# Substitutions in a minibinder against a Lysobacter winged helix regulator

An arginine, positively charged and able to donate several hydrogen bonds, stands out beside a stretch of leucine-bearing strands on the target, a winged helix family transcriptional regulator from Lysobacter. A helical minibinder of 75 residues is modelled against this site. However plausible, all structures and binding effects here are computed, not measured.

Target sequence: MGDLTLRTMTCPDPPLLVFDDIAIDLNGRRLLRAGEEQPLDPRAFAVLCLLARSPGQVFSPEEILDEVWGHRRVPPGAVGQIVGVLRAALGDDVHQPRYLHAVRGYGYRFDRPDG

Starting binder: SKKEIKKEGKKIFKMFLKNYETDSLIREALREAGNNPKSMKAAVQYIAHSKGYSKDLVKAAGDEGERVMKELLAQ

Predicted complex (target, then binder):
Amino acid sequence: MGDLTLRTMTCPDPPLLVFDDIAIDLNGRRLLRAGEEQPLDPRAFAVLCLLARSPGQVFSPEEILDEVWGHRRVPPGAVGQIVGVLRAALGDDVHQPRYLHAVRGYGYRFDRPDG
Amino acid sequence: SKKEIKKEGKKIFKMFLKNYETDSLIREALREAGNNPKSMKAAVQYIAHSKGYSKDLVKAAGDEGERVMKELLAQ
Repeated sequence: MGDLTLRTMTCPDPPLLVFDDIAIDLNGRRLLRAGEEQPLDPRAFAVLCLLARSPGQVFSPEEILDEVWGHRRVPPGAVGQIVGVLRAALGDDVHQPRYLHAVRGYGYRFDRPDG
Repeated sequence: SKKEIKKEGKKIFKMFLKNYETDSLIREALREAGNNPKSMKAAVQYIAHSKGYSKDLVKAAGDEGERVMKELLAQ
């Protein structure tokens, strides 16, 4: 937990991501949309953090389970259900997603608008 | 009233700019927003929310941040 910079990249991750009407406070574990905090349980927020810290990177459901749960003994579709919760919190549309993309046969990717 | 909320939102945004150099929450959020009006709105709303302002004032401060950024880009 204290070694995030050493484990993920050569420079620190930004503690706050802002785009469109979204603010993701990675350190404070808060998601705001249009200035209103969106409640997320700790595991859903952890999935958001994993994906949003590495925009453009595809994570398999198994990788998400390994990183966030630390094991794979979960109900089938648990990751997909959490992704659905995240889409609602972000105001994302599963049919025309802006942020959370399902990459069929591979997993999930977070795209940050405007690069 | 709506007029008073808008006026207060402007004062809040001005205060954030005044405290830019001394408040790391303000500085980091505004830096992350860059020169994008929507991102500026989101950043200002985040700061105001974090500082405990009401939802109406959070929105009004964000609107002012967006307006100022749009105005600067139009110059």

Binder helix 2 lies against target residues 16 to 18 and reaches that arginine, Arg112, while helix 3 covers the neighbouring strands and loops. Each mutant is made from the best design so far and compared with it. Substitutions are always in the binder and carry forward only where stated.

## H49K and A74S

Problem: Does the H49K, A74S mutant gain or lose predicted affinity?

Solution: It loses predicted affinity. Binder His49 rests on target Leu32, while Ala74 has no lasting contact. The mutant cannot be placed reliably. Lysine may cover leucine less well than a ring does, but neither substitution is tested alone.

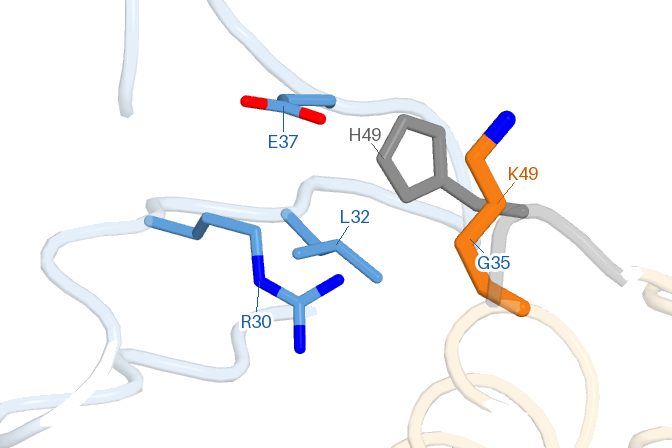
H49K, with the old side chain gray, the new one orange, and target Arg30, Leu32, Gly35 and Glu37 blue. Throughout, dashed lines are the polar contacts of just the one model drawn; a bond that most other predictions lack is treated as absent in the text.

## Y46V and H49V

Problem: What verdict would you give Y46V with H49V?

Solution: Neutral; predicted binding is about flat. Binder Tyr46 hydrogen-bonds to target Asp25 and Arg30. Val46 cannot, but it keeps target Leu16 and Ala23 and joins Val49 against target Leu32. Nonpolar packing, with a new bond from binder Glu32 to the target's Val18 backbone, may compensate.

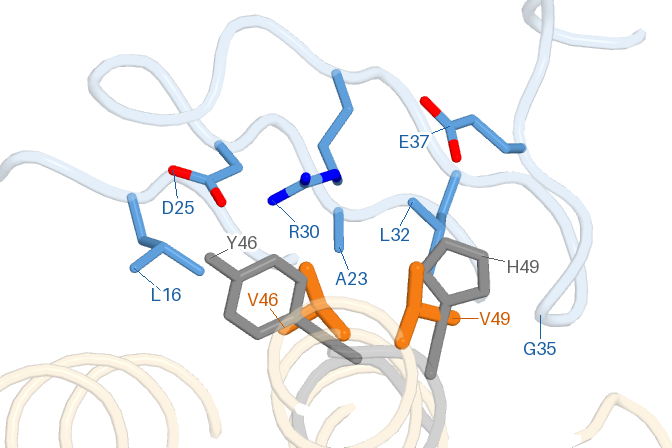
Y46V and H49V near target Leu16, Ala23, Asp25, Arg30 and Leu32.

## K38N

Problem: Would you expect K38N to help the binder engage the target?

Solution: No, modelled engagement seems unaffected. Lysine and asparagine both lie against target Asp20, which suggests that a positive charge adds little here.

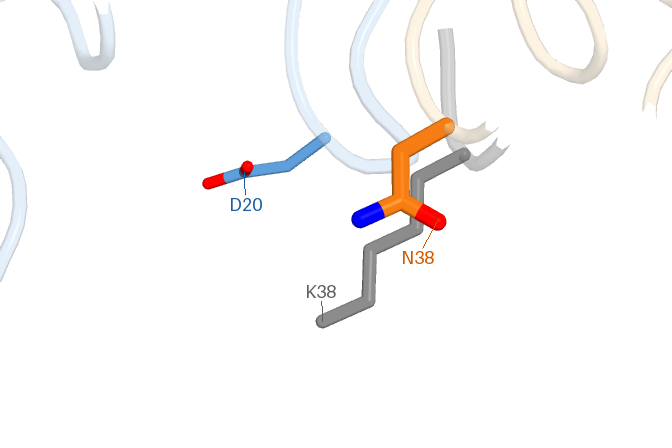
K38N beside target Asp20.

## E21T and E28A

Problem: Do E21T and E28A together help or harm binding?

Solution: They are predicted to help, and both carry forward. Binder position 21 has no stable contact before or after. Glu28 grazes target Pro15, whereas Ala28 grazes target Pro14 and Leu16. Binder Glu32 gains a hydrogen bond to the target's Val18 backbone, and His49 reaches target Glu37. A smaller residue 28 may let helix 2 settle, though the credit cannot be divided.

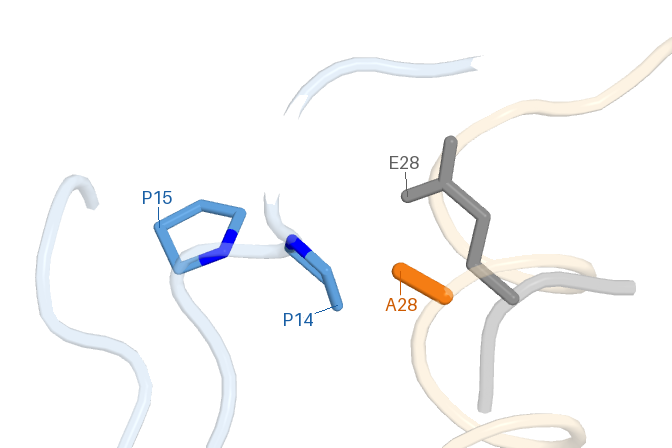
E28A beside target Pro14 and Pro15.

## A28Q and E32R

Problem: Judge the A28Q, E32R mutant: does binding drop?

Solution: Yes, predicted binding drops. Binder Glu32 lies along target Leu16, Leu17 and Val18 and forms a salt bridge with target Arg112. Arg32 loses that bridge and the Val18 bond, instead meeting target Pro14 and the Leu16 backbone. Gln28 only brushes target Pro15, so charge reversal seems the likelier cause.

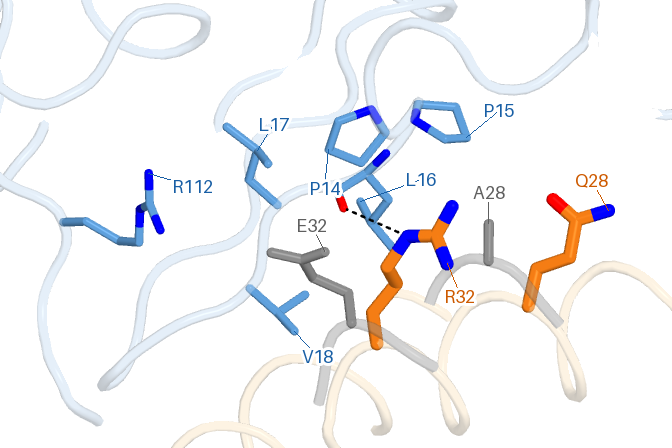
E32R and A28Q with target Pro14 through Val18 and Arg112.

## S24P and V58I

Problem: Should S24P with V58I be considered a gain-of-binding mutant?

Solution: Yes, it gains predicted binding, and both substitutions are kept. Binder position 24 still makes no steady contact, and Ile58 skims target Gly35 as valine does. The contacts do not explain the gain.

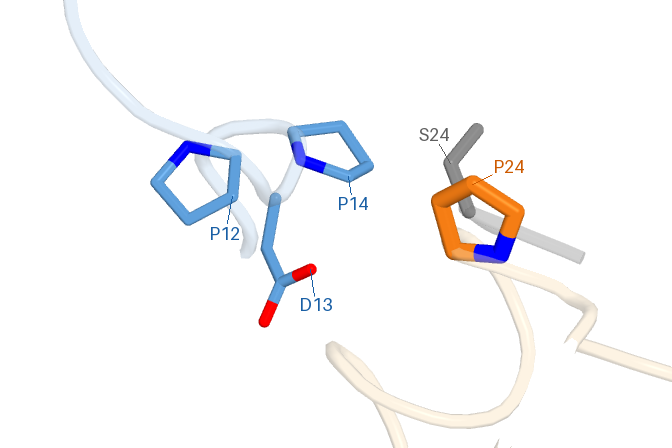
S24P with target Pro12, Asp13 and Pro14.

## A42W

Problem: Does the A42W mutant gain or lose affinity?

Solution: It loses a great deal of predicted affinity. Binder Ala42 sits against target Asp21, and with tryptophan no dependable complex emerges. There is probably no room for a double ring where a methyl group fits.

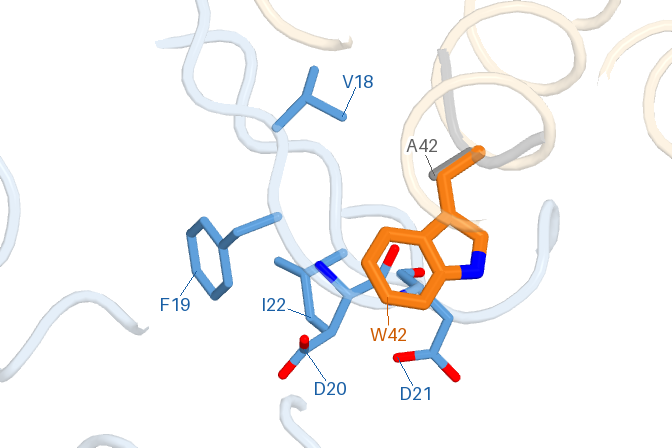
A42W laid onto the earlier design's pose, with target Val18 through Ile22.

## S39I and A43M

Problem: What verdict would you give S39I with A43M?

Solution: Very unfavourable; predicted binding falls steeply. Binder Ser39 lightly touches target Val18, Phe19 and Asp20, and Ala43 just reaches the same valine. The mutant's placement is uncertain. Either larger side chain could hold helix 3 off the target.

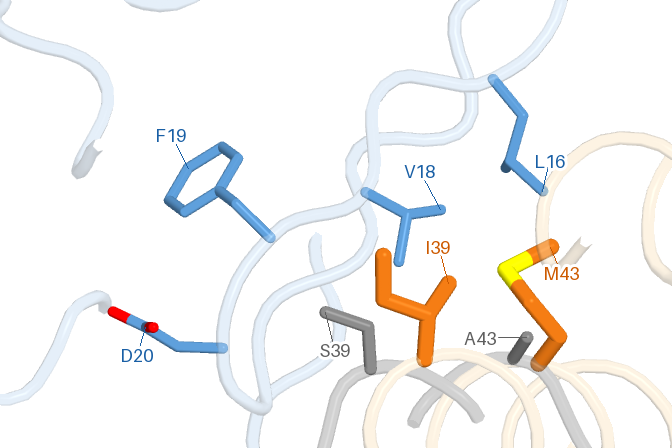
S39I and A43M near target Leu16, Val18, Phe19 and Asp20.

## A28R

Problem: Would you expect A28R to help engagement?

Solution: No, it is predicted to hinder it. The light touch of binder Ala28 on target Leu16 gives way to arginine lying on target Pro15, and binder Tyr46 loses target Leu32. The long side chain may nudge the whole binder aside.

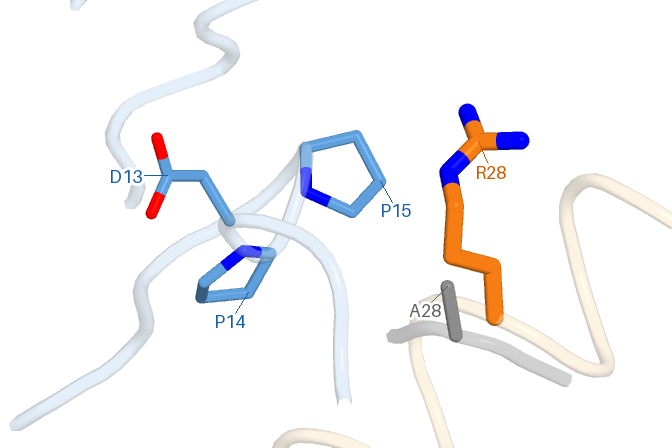
A28R beside target Asp13, Pro14 and Pro15.

## A28K and Y46F

Problem: Do A28K and Y46F together help or harm binding?

Solution: Neither, really, in the prediction. Binder Lys28 leans on target Pro15 and Leu16. Phe46 gives up tyrosine's hydrogen bond to target Asp25 but adds contact with target Arg30, which also bonds to binder Ser50. The substitutions could each be neutral, or they could cancel.

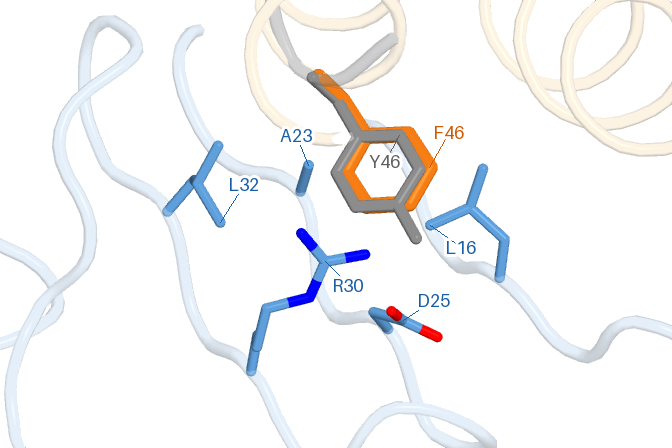
Y46F among target Leu16, Ala23, Asp25, Arg30 and Leu32.

## P24M and N36T

Problem: Judge the P24M, N36T mutant: does binding drop?

Solution: Yes, computed binding drops sharply. Binder Met24 gains contact with target Pro14, while Thr36 loses asparagine's faint touch on target Gly115. These contacts hardly explain the loss. Proline and a loop asparagine can both shape a backbone, so either replacement may disturb the binder's own geometry.

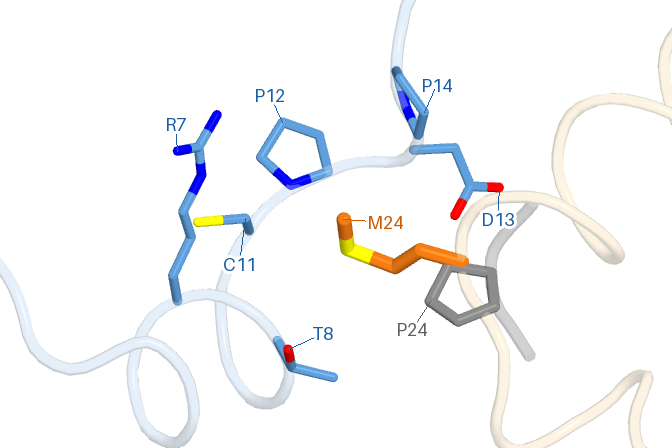
P24M with target Arg7, Thr8 and Cys11 through Pro14.

## Y46F

Problem: Should Y46F alone be considered a gain-of-binding mutant?

Solution: Yes, the predicted gain is large, and Y46F carries forward. The ring stays on target Leu16, Ala23, Asp25 and Leu32, losing its hydrogen bond to the aspartate. It now meets target Arg30, to which binder His49 and Ser50 both hydrogen-bond. Removing the hydroxyl may let that arginine settle against helix 3. The earlier A28K, Y46F mutant differs only by Lys28, which therefore appears to cancel this benefit.

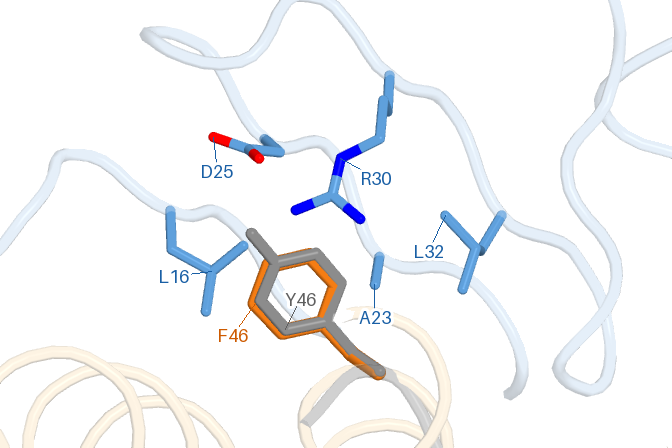
Y46F with target Leu16, Ala23, Asp25, Arg30 and Leu32.

## A42I

Problem: Does the A42I mutant gain or lose affinity?

Solution: It loses predicted affinity heavily. Binder Ala42 fits against target Asp21, but isoleucine yields no convincing arrangement. Together with A42W, this suggests that even moderate bulk is too much here.

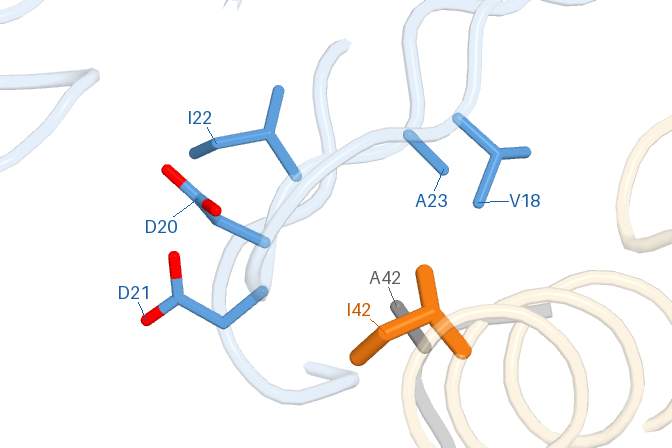
A42I near target Val18 and Asp20 through Ala23.

## E32R and I58Y

Problem: What verdict would you give E32R with I58Y?

Solution: Strongly unfavourable; predicted binding goes far down, and no trustworthy complex appears. Replacing binder Glu32 removes the acidic partner of target Arg112, while tyrosine adds bulk where Ile58 skims target Gly35. Charge reversal is again a suspect, but either substitution may contribute.

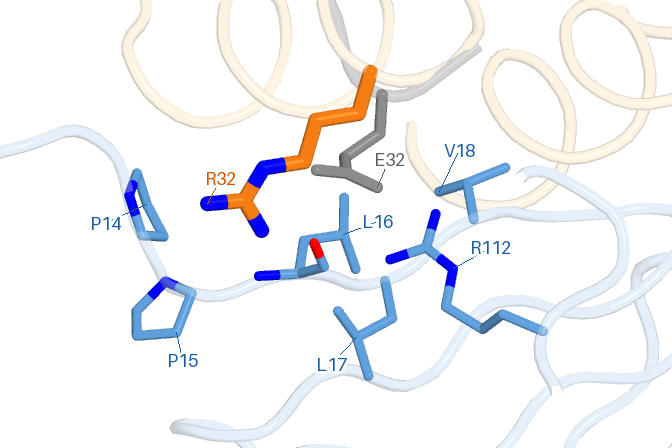
E32R laid onto the earlier design's pose, with target Pro14 through Val18 and Arg112.

## A28R and K38Y

Problem: Would you expect A28R with K38Y to help engagement?

Solution: No, the pair is predicted to hinder it badly. Binder residue 28 moves from target Asp13 and Pro14 to Pro15, and Glu32 loses its bond to the target's Val18 backbone. Tyr38 stays on target Asp20. The loss agrees with A28R alone, though tyrosine may add to it.

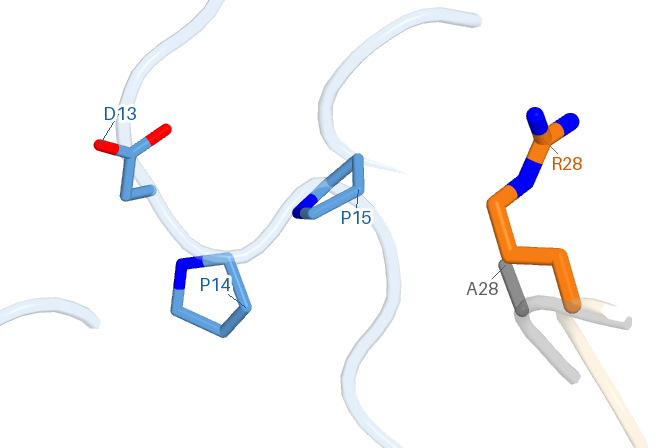
A28R with target Asp13, Pro14 and Pro15.

## E32Y and A43Q

Problem: Do E32Y and A43Q together help or harm binding?

Solution: They harm predicted binding severely, leaving the binder's position unresolved. Tyrosine cannot reproduce the salt bridge from binder Glu32 to target Arg112, and glutamine may crowd target Val18, which Ala43 only grazes. Their effects cannot be separated.

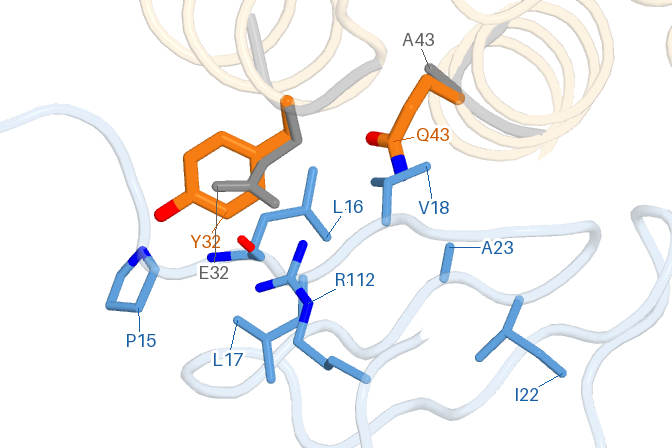
E32Y and A43Q laid onto the earlier design's pose, near target Leu16, Val18, Ala23 and Arg112.

## E32A and K38Y

Problem: Judge the E32A, K38Y mutant: does binding drop?

Solution: Yes, modelled binding drops a long way. Binder Ala32 still touches target Leu16 and Val18 but loses the backbone bond and salt bridge. Binder Arg27, Ala28 and Arg31 also let go of target Asp13, suggesting that Glu32 anchors helix 2. Tyr38 remains on target Asp20, yet may share the blame.

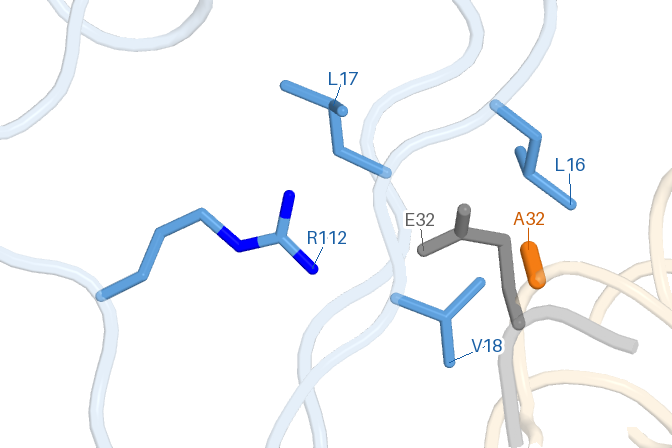
E32A beside target Leu16, Leu17, Val18 and Arg112.

## The final design

The best design overall carries E21T, S24P, E28A, Y46F and V58I. It is predicted to bind far better than the start, with a confidently modelled interface.

Final binder: SKKEIKKEGKKIFKMFLKNYTTDPLIRAALREAGNNPKSMKAAVQFIAHSKGYSKDLIKAAGDEGERVMKELLAQ

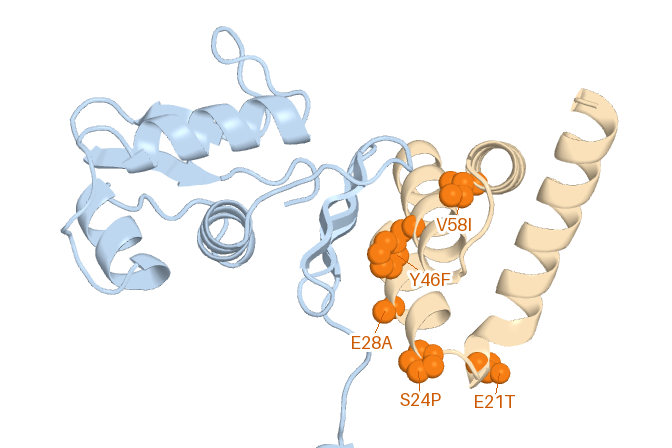
The whole final complex, with the target pale blue, the binder pale orange and the substituted side chains as orange spheres.

## What this target wants from a binder

On binder helix 2, the predictions favour glutamate at 32, which pairs with target Arg112 and bonds to the target's Val18 backbone. They also favour a small alanine at 28, flanked by binder Arg27 and Arg31, which form salt bridges with target Asp13.

On helix 3, they favour alanine at 42 and phenylalanine at 46, whose ring covers target Leu16, Ala23 and Leu32. Polar binder residues surround it: His49 and Ser50 bond to target Arg30, while Ser39 and Gln45 bond to the target backbone at Asp20 and Gly35. Position 38 accepts lysine or asparagine.

The predictions argue against bulk at binder position 42 and long, positive side chains at 28. On the evidence of paired substitutions only, they also discourage replacing binder Glu32, enlarging 39 and 43, placing tyrosine at 38 or lysine at 49, and changing Pro24 and Asn36 together.